Client: An aspartate sits in a glycine- and proline-rich loop of my target, an Activator of Hsp90 ATPase homologue 1/2-like C-terminal domain-containing protein from Bacteroidota.

The target sequence is: MEMSSEIIATTPDSEIVSTRTVNFPIELVFKAWSEPNHLKNWWGPKGFTNTFNEFDFRVGGKWSFIMHGPDKGNYVNEVEFIKIEKPTLIAWKRHSKPLFQILATFEELSNDSTKIVFKMLFNTVEECNKLKPYVVDKNEENFDKLEVVLAKMS

My starting minibinder is: MLKFDENDSVDEVYDALKELAKRLGSKGSEVSMFLINYEGSPEKNDPEVLKHGKELVKKYEKELKR

Computed backbone of the complex, before any changes:
Amino acid sequence: MEMSSEIIATTPDSEIVSTRTVNFPIELVFKAWSEPNHLKNWWGPKGFTNTFNEFDFRVGGKWSFIMHGPDKGNYVNEVEFIKIEKPTLIAWKRHSKPLFQILATFEELSNDSTKIVFKMLFNTVEECNKLKPYVVDKNEENFDKLEVVLAKMS
Amino acid sequence: MLKFDENDSVDEVYDALKELAKRLGSKGSEVSMFLINYEGSPEKNDPEVLKHGKELVKKYEKELKR
């Protein structure tokens, strides 16, 4: 089944929300999410690396990559960007399983501080519940890696 | 000795992986990623996928004995 190109209307039961405040300017945070040379270094759980095959950062653009696990598993990801509002919002849909959307928003709290809200959006509560046991701690690990990358960029 | 049919072996591998993901935390990130990608997918029962799943079970059951 093909994901919608519009952002899914969800309830609290059909979404997973992870939040992190980072002590970096919003423009730097957005750059870490929008530039492949930065994104490839922090995307994914601890111990995973990435090979980006395509990263076309525009609405309708394709992001195609393979995540490489520490135990030699290779996990194909096919993504399409569906909304971009620089520097406050990036959204995409997955074309590879599991199917869901990401909505990442960035709020400037000060010149040196940004609140990140990372939402995983599912068509159904059932699909959301299948991933919920595995992803919450991994999203926190991902934020930890992001903060390391942001420090190196600044 | 106990014998497994094809269906029992598949279910046992995924059940073991679920238990491992729960117990391993950050050490179990590939176990979690495997489950995310394959438990609900058409490839769930592919021989190569199951082979990798069994390798993960073997490796991480040894890790938990410590």
């Amino acid at each position: 089944m093909e994901m919608s190109s519009e952002i899914i209307a969800t309830t609290p039961d059909s979404e997973i929300v992870s939040t992190r405040t980072v002590n970096f300017p919003i423009e730097l945070v957005f750059k870490a999410w929008s530039e492949p040379n930065h994104l490839k270094n922090w995307w994914g759980p601890k111990g995973f690396t990435n090979t980006f095959n395509e990263f076309d950062f525009r609405v309708g653009g394709k992001w195609s990559f393979i995540m490489h696990g520490p135990d030699k598993g290779n996990y194909v990801n096919e993504v399409e960007f569906i909304k971009i509002e620089k520097p406050t919002l990036i959204a995409w849909k997955r074309h590879s399983k599991p199917l869901f959307q990401i909505l990442a928003t960035f709020e400037e709290l000060s010149n040196d501080s940004t609140k990140i809200v990372f939402k995983m959006l599912f068509n159904t509560v059932e699909e959301c519940n299948k991933l919920k046991p595995y992803v919450v701690d991994k999203n926190e690990e991902n934020f930890d890696k992001l903060e390391v990358v942001l420090a190196k960029m600044s | 000795m106990l014998k497994f049919d094809e269906n029992d072996s598949v279910d046992e591998v995924y059940d073991a992986l679920k238990e491992l993901a729960k117990r391993l935390g950050s050490k179990g990130s590939e176990v979690s990623m495997f489950l995310i990608n394959y438990e609900g997918s058409p490839e769930k029962n592919d021989p190569e996928v199951l082979k990798h799943g069994k390798e993960l079970v073997k490796k991480y059951e040894k890790e938990l004995k410590r």

How do they meet?

Consultant: That aspartate, the target's D71, touches binder E30, L56, K59 and Y60. The binder's second helix also meets target P45, F48, M67 and Y75, and a helical patch bearing Y134, K138 and E141. Every structure and outcome here is a prediction, with no measurement behind it.

Client: What does M33→F do in the binder?

Consultant: Predicted affinity is about the same. Phenylalanine keeps methionine's contacts with target P45, F48, M67 and Y75 and reaches K138, while binder S29 loses its hold on K138 and E141. Either hydrophobic side chain seems to fit, and M33 stays.

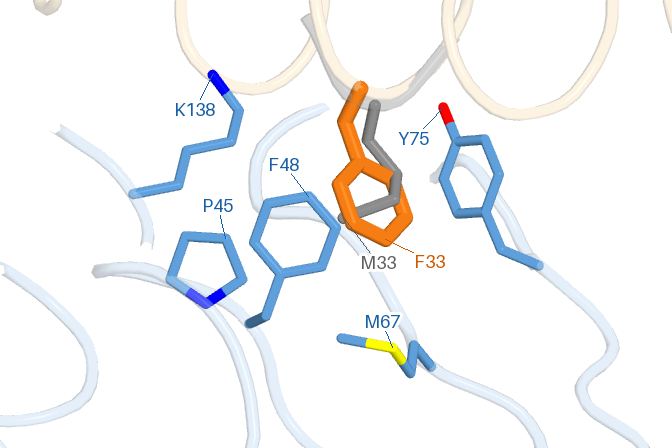
M33→F beside target P45, F48, M67 and Y75, with the old side chain gray, the new one orange and target residues blue. Throughout, dashed lines are the polar contacts of just the one model drawn; the text follows the consensus of the predictions, so the two can differ.

Client: And S29→N, on the same helix?

Consultant: This candidate scores above the start and becomes the best design so far. Serine hydrogen-bonds to target E141. Asparagine keeps that bond and adds others to K138 and the K46 backbone, plausibly because its amide both donates and accepts.

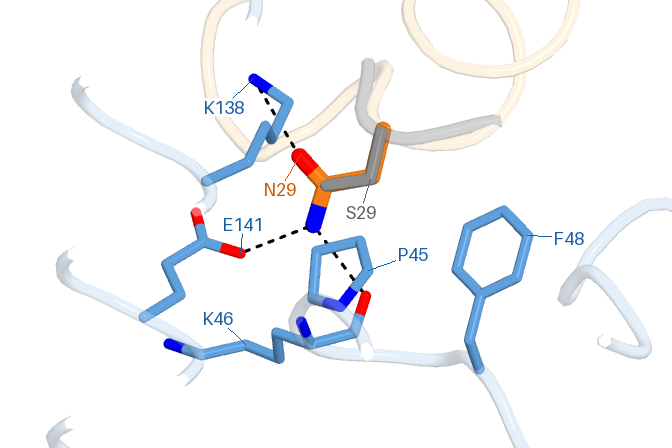
S29→N with target K46, K138 and E141.

Client: What about N29→T + E30→M + P42→W?

Consultant: It is expected to be a much weaker binder, and it is dropped. The prediction cannot place it reliably. Losing the hydrogen bonds of binder N29 and E30 may matter, but the changes cannot be separated.

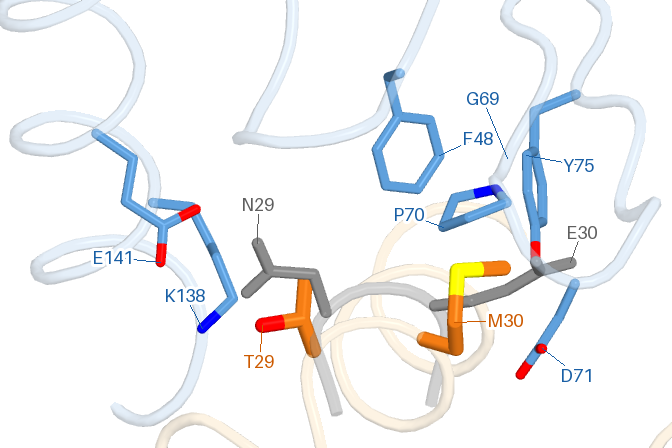
N29→T and E30→M with target D71, Y75, K138 and E141.

Client: Suppose I make only P42→E?

Consultant: The candidate scores level with the best design so far, so P42 stays. Both residues merely graze target K97 from a binder loop, and the new negative charge forms no salt bridge.

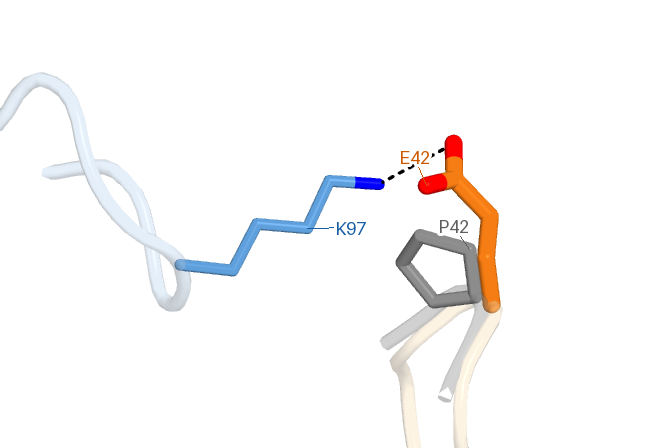
P42→E near target K97.

Client: How about E39→V, also in that loop?

Consultant: Predicted affinity is higher, and V39 joins N29 in the best design so far. Glutamate brushes target Y134, while valine brushes both Y134 and K130. A nonpolar group may suit the edge of that ring, though such faint contacts explain little.

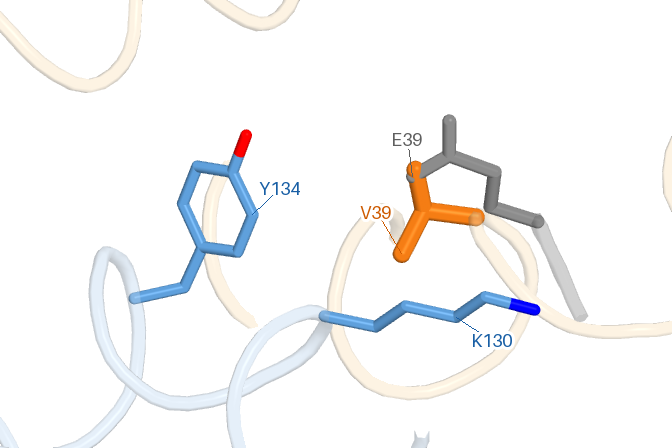
E39→V near target K130 and Y134.

Client: What happens with N29→S now?

Consultant: It scores about the same, and N29 is retained. Serine still bonds to the target's K46 backbone but gives up K138 and E141, while the backbone of binder G25 picks up K138. Asparagine's advantage apparently depends on the rest of the design.

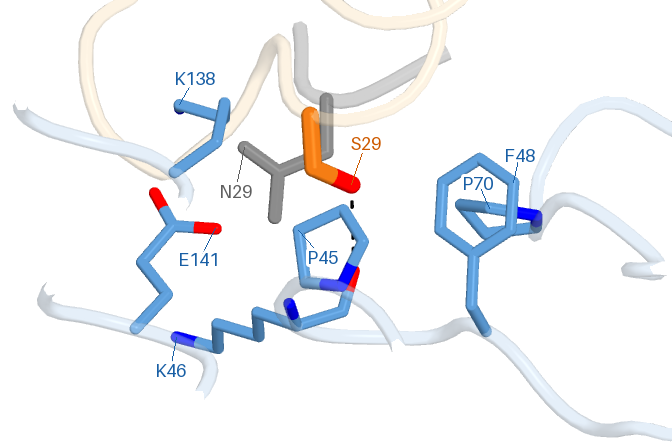
N29→S with target P45, K46, K138 and E141.

Client: And A21→R, in the first helix?

Consultant: Expect a weaker binder, so A21 stays. Arginine keeps alanine's contact with target Y134 and adds a salt bridge to D137 and a bond to the P133 backbone. It also brings positive charge near K138, which may outweigh those gains.

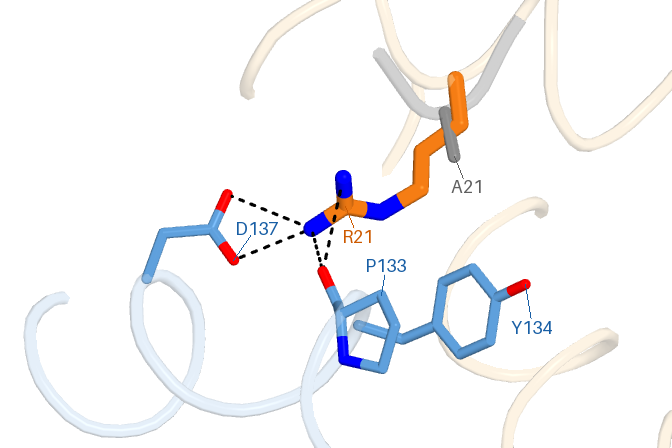
A21→R with target P133, Y134 and D137.

Client: What of F34→V + N37→M + Y60→F?

Consultant: That scores far below the best design so far and is set aside. No dependable binding arrangement emerges. Binder Y60 loses the hydroxyl that bonds to target D71, and the other changes alter neighbours of target Y75, but their separate effects are unknown.

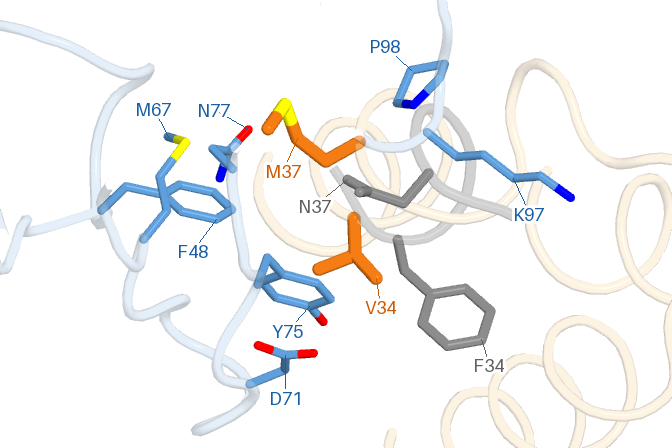
F34→V and N37→M with target F48, M67 and Y75.

Client: How does A21→L + E30→R + M33→Q fare?

Consultant: Predicted affinity is much lower, so none is kept. Leucine still touches target Y134. Arginine bonds to target Y75 and the P70 backbone, but lacks glutamate's bonds to the backbone of D71, K72 and G73. Glutamine puts a polar group against hydrophobic F48 and M67. Either of those two changes could contribute.

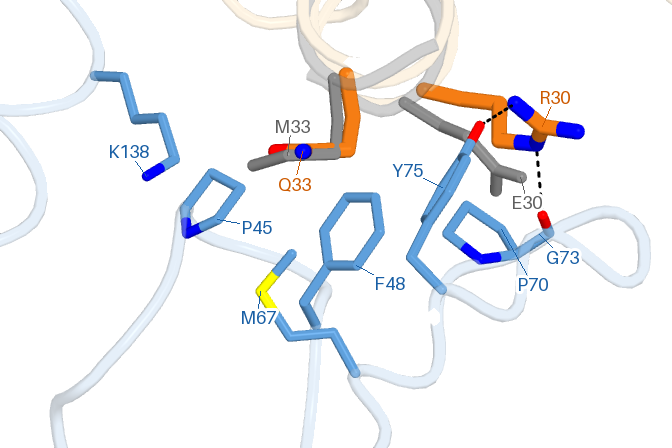
E30→R and M33→Q with target F48, M67, P70 and Y75.

Client: And E30→K + Y38→K + Y60→M?

Consultant: This is expected to be a far weaker binder and goes no further. Binder K30 gains a salt bridge with target D71 but loses glutamate's hydrogen bonds. M60 no longer holds D71, and position 38 skims target Y75 as before. The new charge pair is apparently not enough.

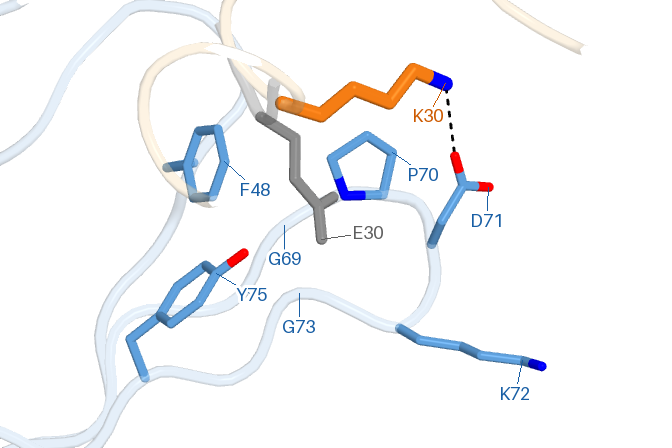
E30→K with target P70, D71, G73 and Y75.

Client: What about K59→L, in the third helix?

Consultant: Predicted affinity is essentially unchanged, and K59 remains. Leucine still rests against target D71 without lysine's salt bridge, which suggests that bridge adds little.

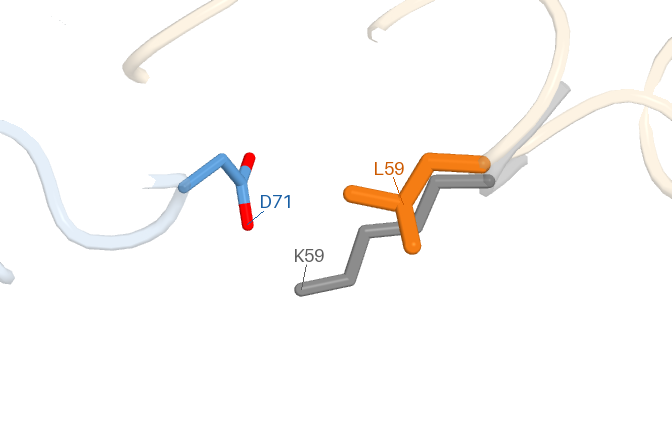
K59→L beside target D71.

Client: What does E30→K do alone?

Consultant: It scores far below the best design so far, so E30 stays. Of glutamate's hydrogen bonds to target D71, K72, G73 and Y75, lysine retains only a link to the K72 backbone. Although glutamate sits near the like charge of D71, its carboxylate can accept bonds from backbone amides and the tyrosine hydroxyl. Lysine cannot, which probably explains the loss.

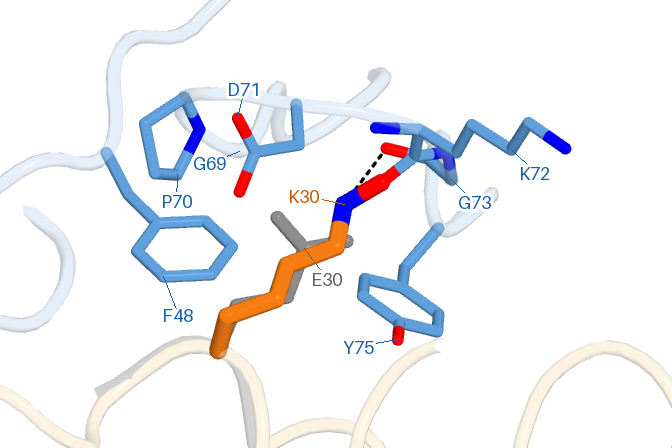
E30→K with target D71, K72, G73 and Y75.

Client: And N29→S + F34→H + L35→V?

Consultant: The result is roughly a tie, so nothing carries forward. Serine bonds to target E141 but not K46 or K138. Histidine bonds to Y75, which phenylalanine only grazes, and valine keeps leucine's contact with Y134. Gains and losses may cancel.

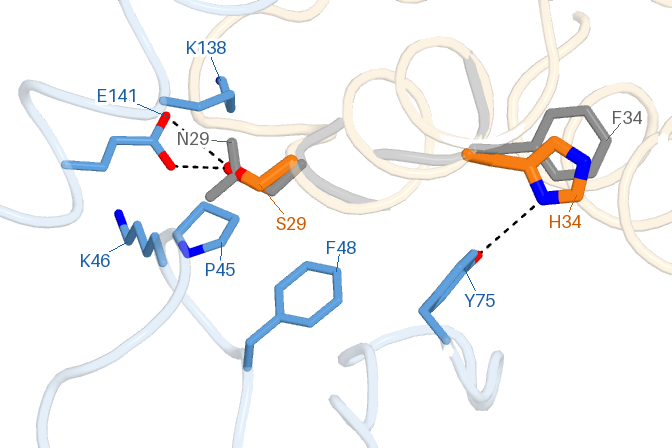
N29→S and F34→H with target P45, Y75 and E141.

Client: How about E30→S + V39→A + H52→F?

Consultant: Predicted affinity is lower, and the candidate is dropped. Serine bonds to target D71 but seems too short for glutamate's wider network. Alanine loses touch with K130 and Y134, while phenylalanine extends histidine's G73 contact to D71 and K72. No one change is isolated.

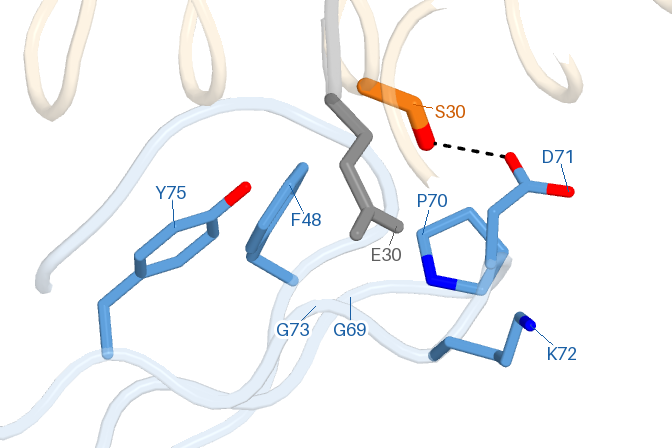
E30→S with target D71, G73 and Y75.

Client: And A16→L + H52→F + E61→I?

Consultant: This one is expected to be a stronger binder, and all three changes enter the best design so far. Binder F52 lies against target D71 as well as G73. Positions 16 and 61 have no consistent target contact before or after, though they might stabilize the binder's helices. The credit belongs to the set.

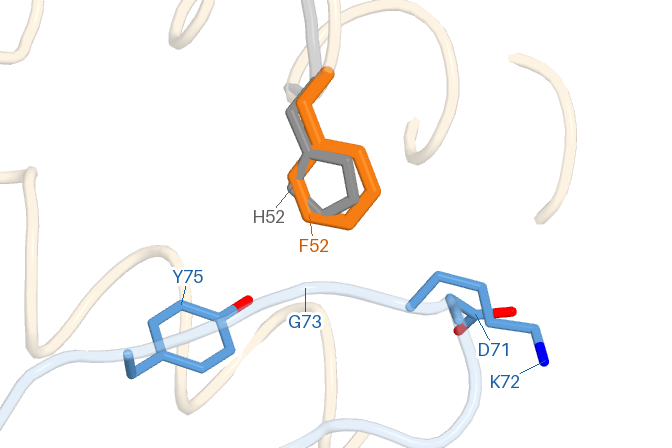
H52→F with target D71, K72 and G73.

Client: What would E30→R + L35→F + K59→A give?

Consultant: A much lower predicted affinity, so it is not adopted. Arginine pairs with target D71 but loses the bonds to the loop backbone and Y75. Phenylalanine keeps the Y134 contact, and alanine lets go of D71. Given the lysine result, position 30 is the likeliest cause.

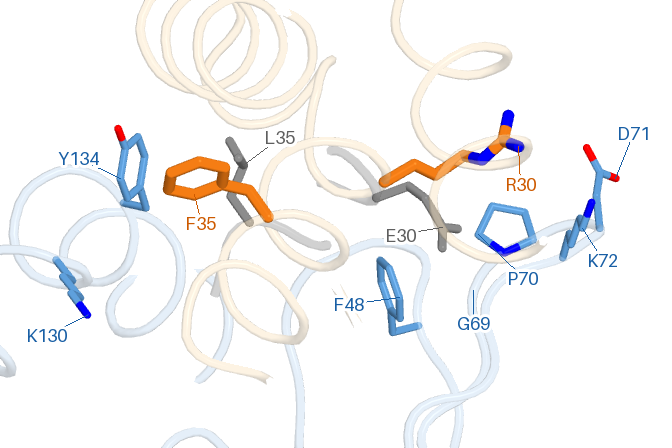
E30→R and L35→F with target P70, D71 and Y134.

Client: What about N29→Q?

Consultant: It scores below the best design so far, and N29 stays. Glutamine still bonds to target K138 and E141, but the K46 backbone bond disappears, as does binder S26's bond to E141. The longer side chain may fit this space less well.

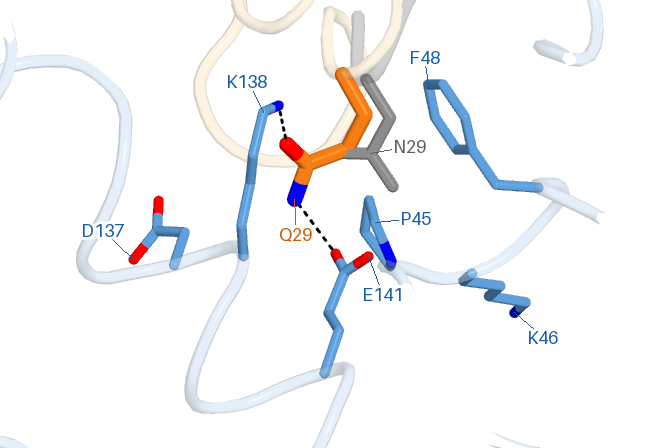
N29→Q with target K46, K138 and E141.

Client: And E30→V + I36→E + Y60→L?

Consultant: Expect a far weaker binder, which is not kept. Its position on the target is uncertain. The changes remove the hydrogen-bonding groups of binder E30 and Y60 and put a charge where I36 meets target Y134 and V135. Any of these could hurt.

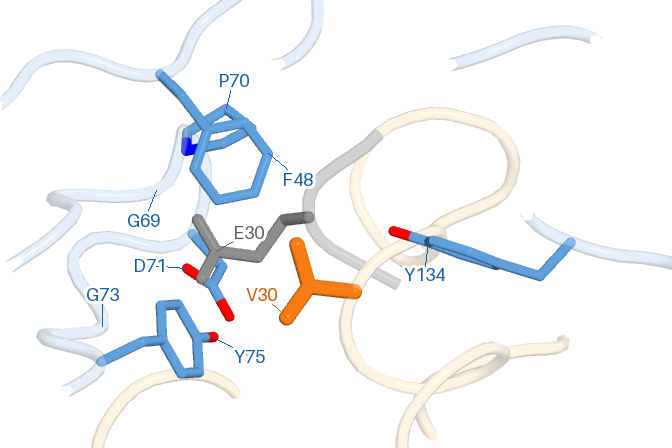
E30→V with target D71, G73 and Y75.

Client: How does E30→I do alone?

Consultant: Predicted affinity is far lower, so E30 remains. Isoleucine touches target F48, P70 and G73 but makes none of glutamate's hydrogen bonds. Hydrophobic contact appears a poor substitute here.

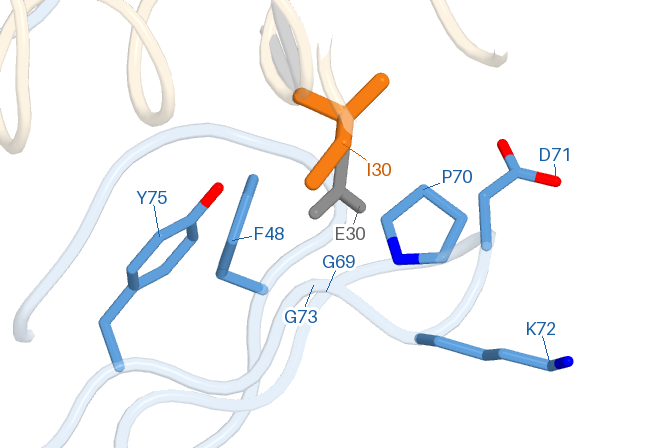
E30→I with target F48, P70, G73 and Y75.

Client: Which design comes out best overall?

Consultant: The one carrying A16→L + S29→N + E39→V + H52→F + E61→I. It scores far above the start, with a confidently predicted interface.

Its sequence is: MLKFDENDSVDEVYDLLKELAKRLGSKGNEVSMFLINYVGSPEKNDPEVLKFGKELVKKYIKELKR

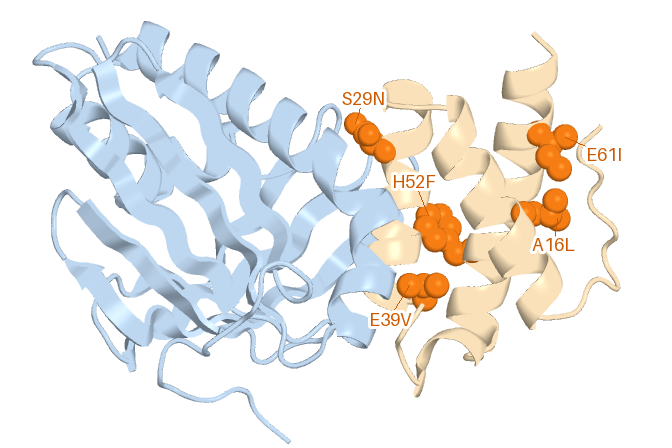
The final complex, with the target pale blue, the binder pale orange and side chains that differ from the start as orange spheres.

Client: So what does this target want from a binder?

Consultant: Above all, the predictions favor glutamate at binder position 30, bonding to the target's D71 loop backbone and Y75. Position 29 suits a short polar residue facing target K46, K138 and E141, with asparagine favored and serine sometimes its equal. Position 33 takes methionine or phenylalanine against target P45, F48, M67 and Y75.

Around target Y134, the favored design has nonpolar A21, L35, I36 and V39. Around target D71 it has F52, L56 and the hydrogen-bonding Y60, though their individual worth is untested, and the K59 salt bridge looks optional.

The predictions disfavor arginine at 21, glutamine at 29 and, most strongly, a positive or hydrophobic residue at 30, however inviting the nearby aspartate makes a positive charge look.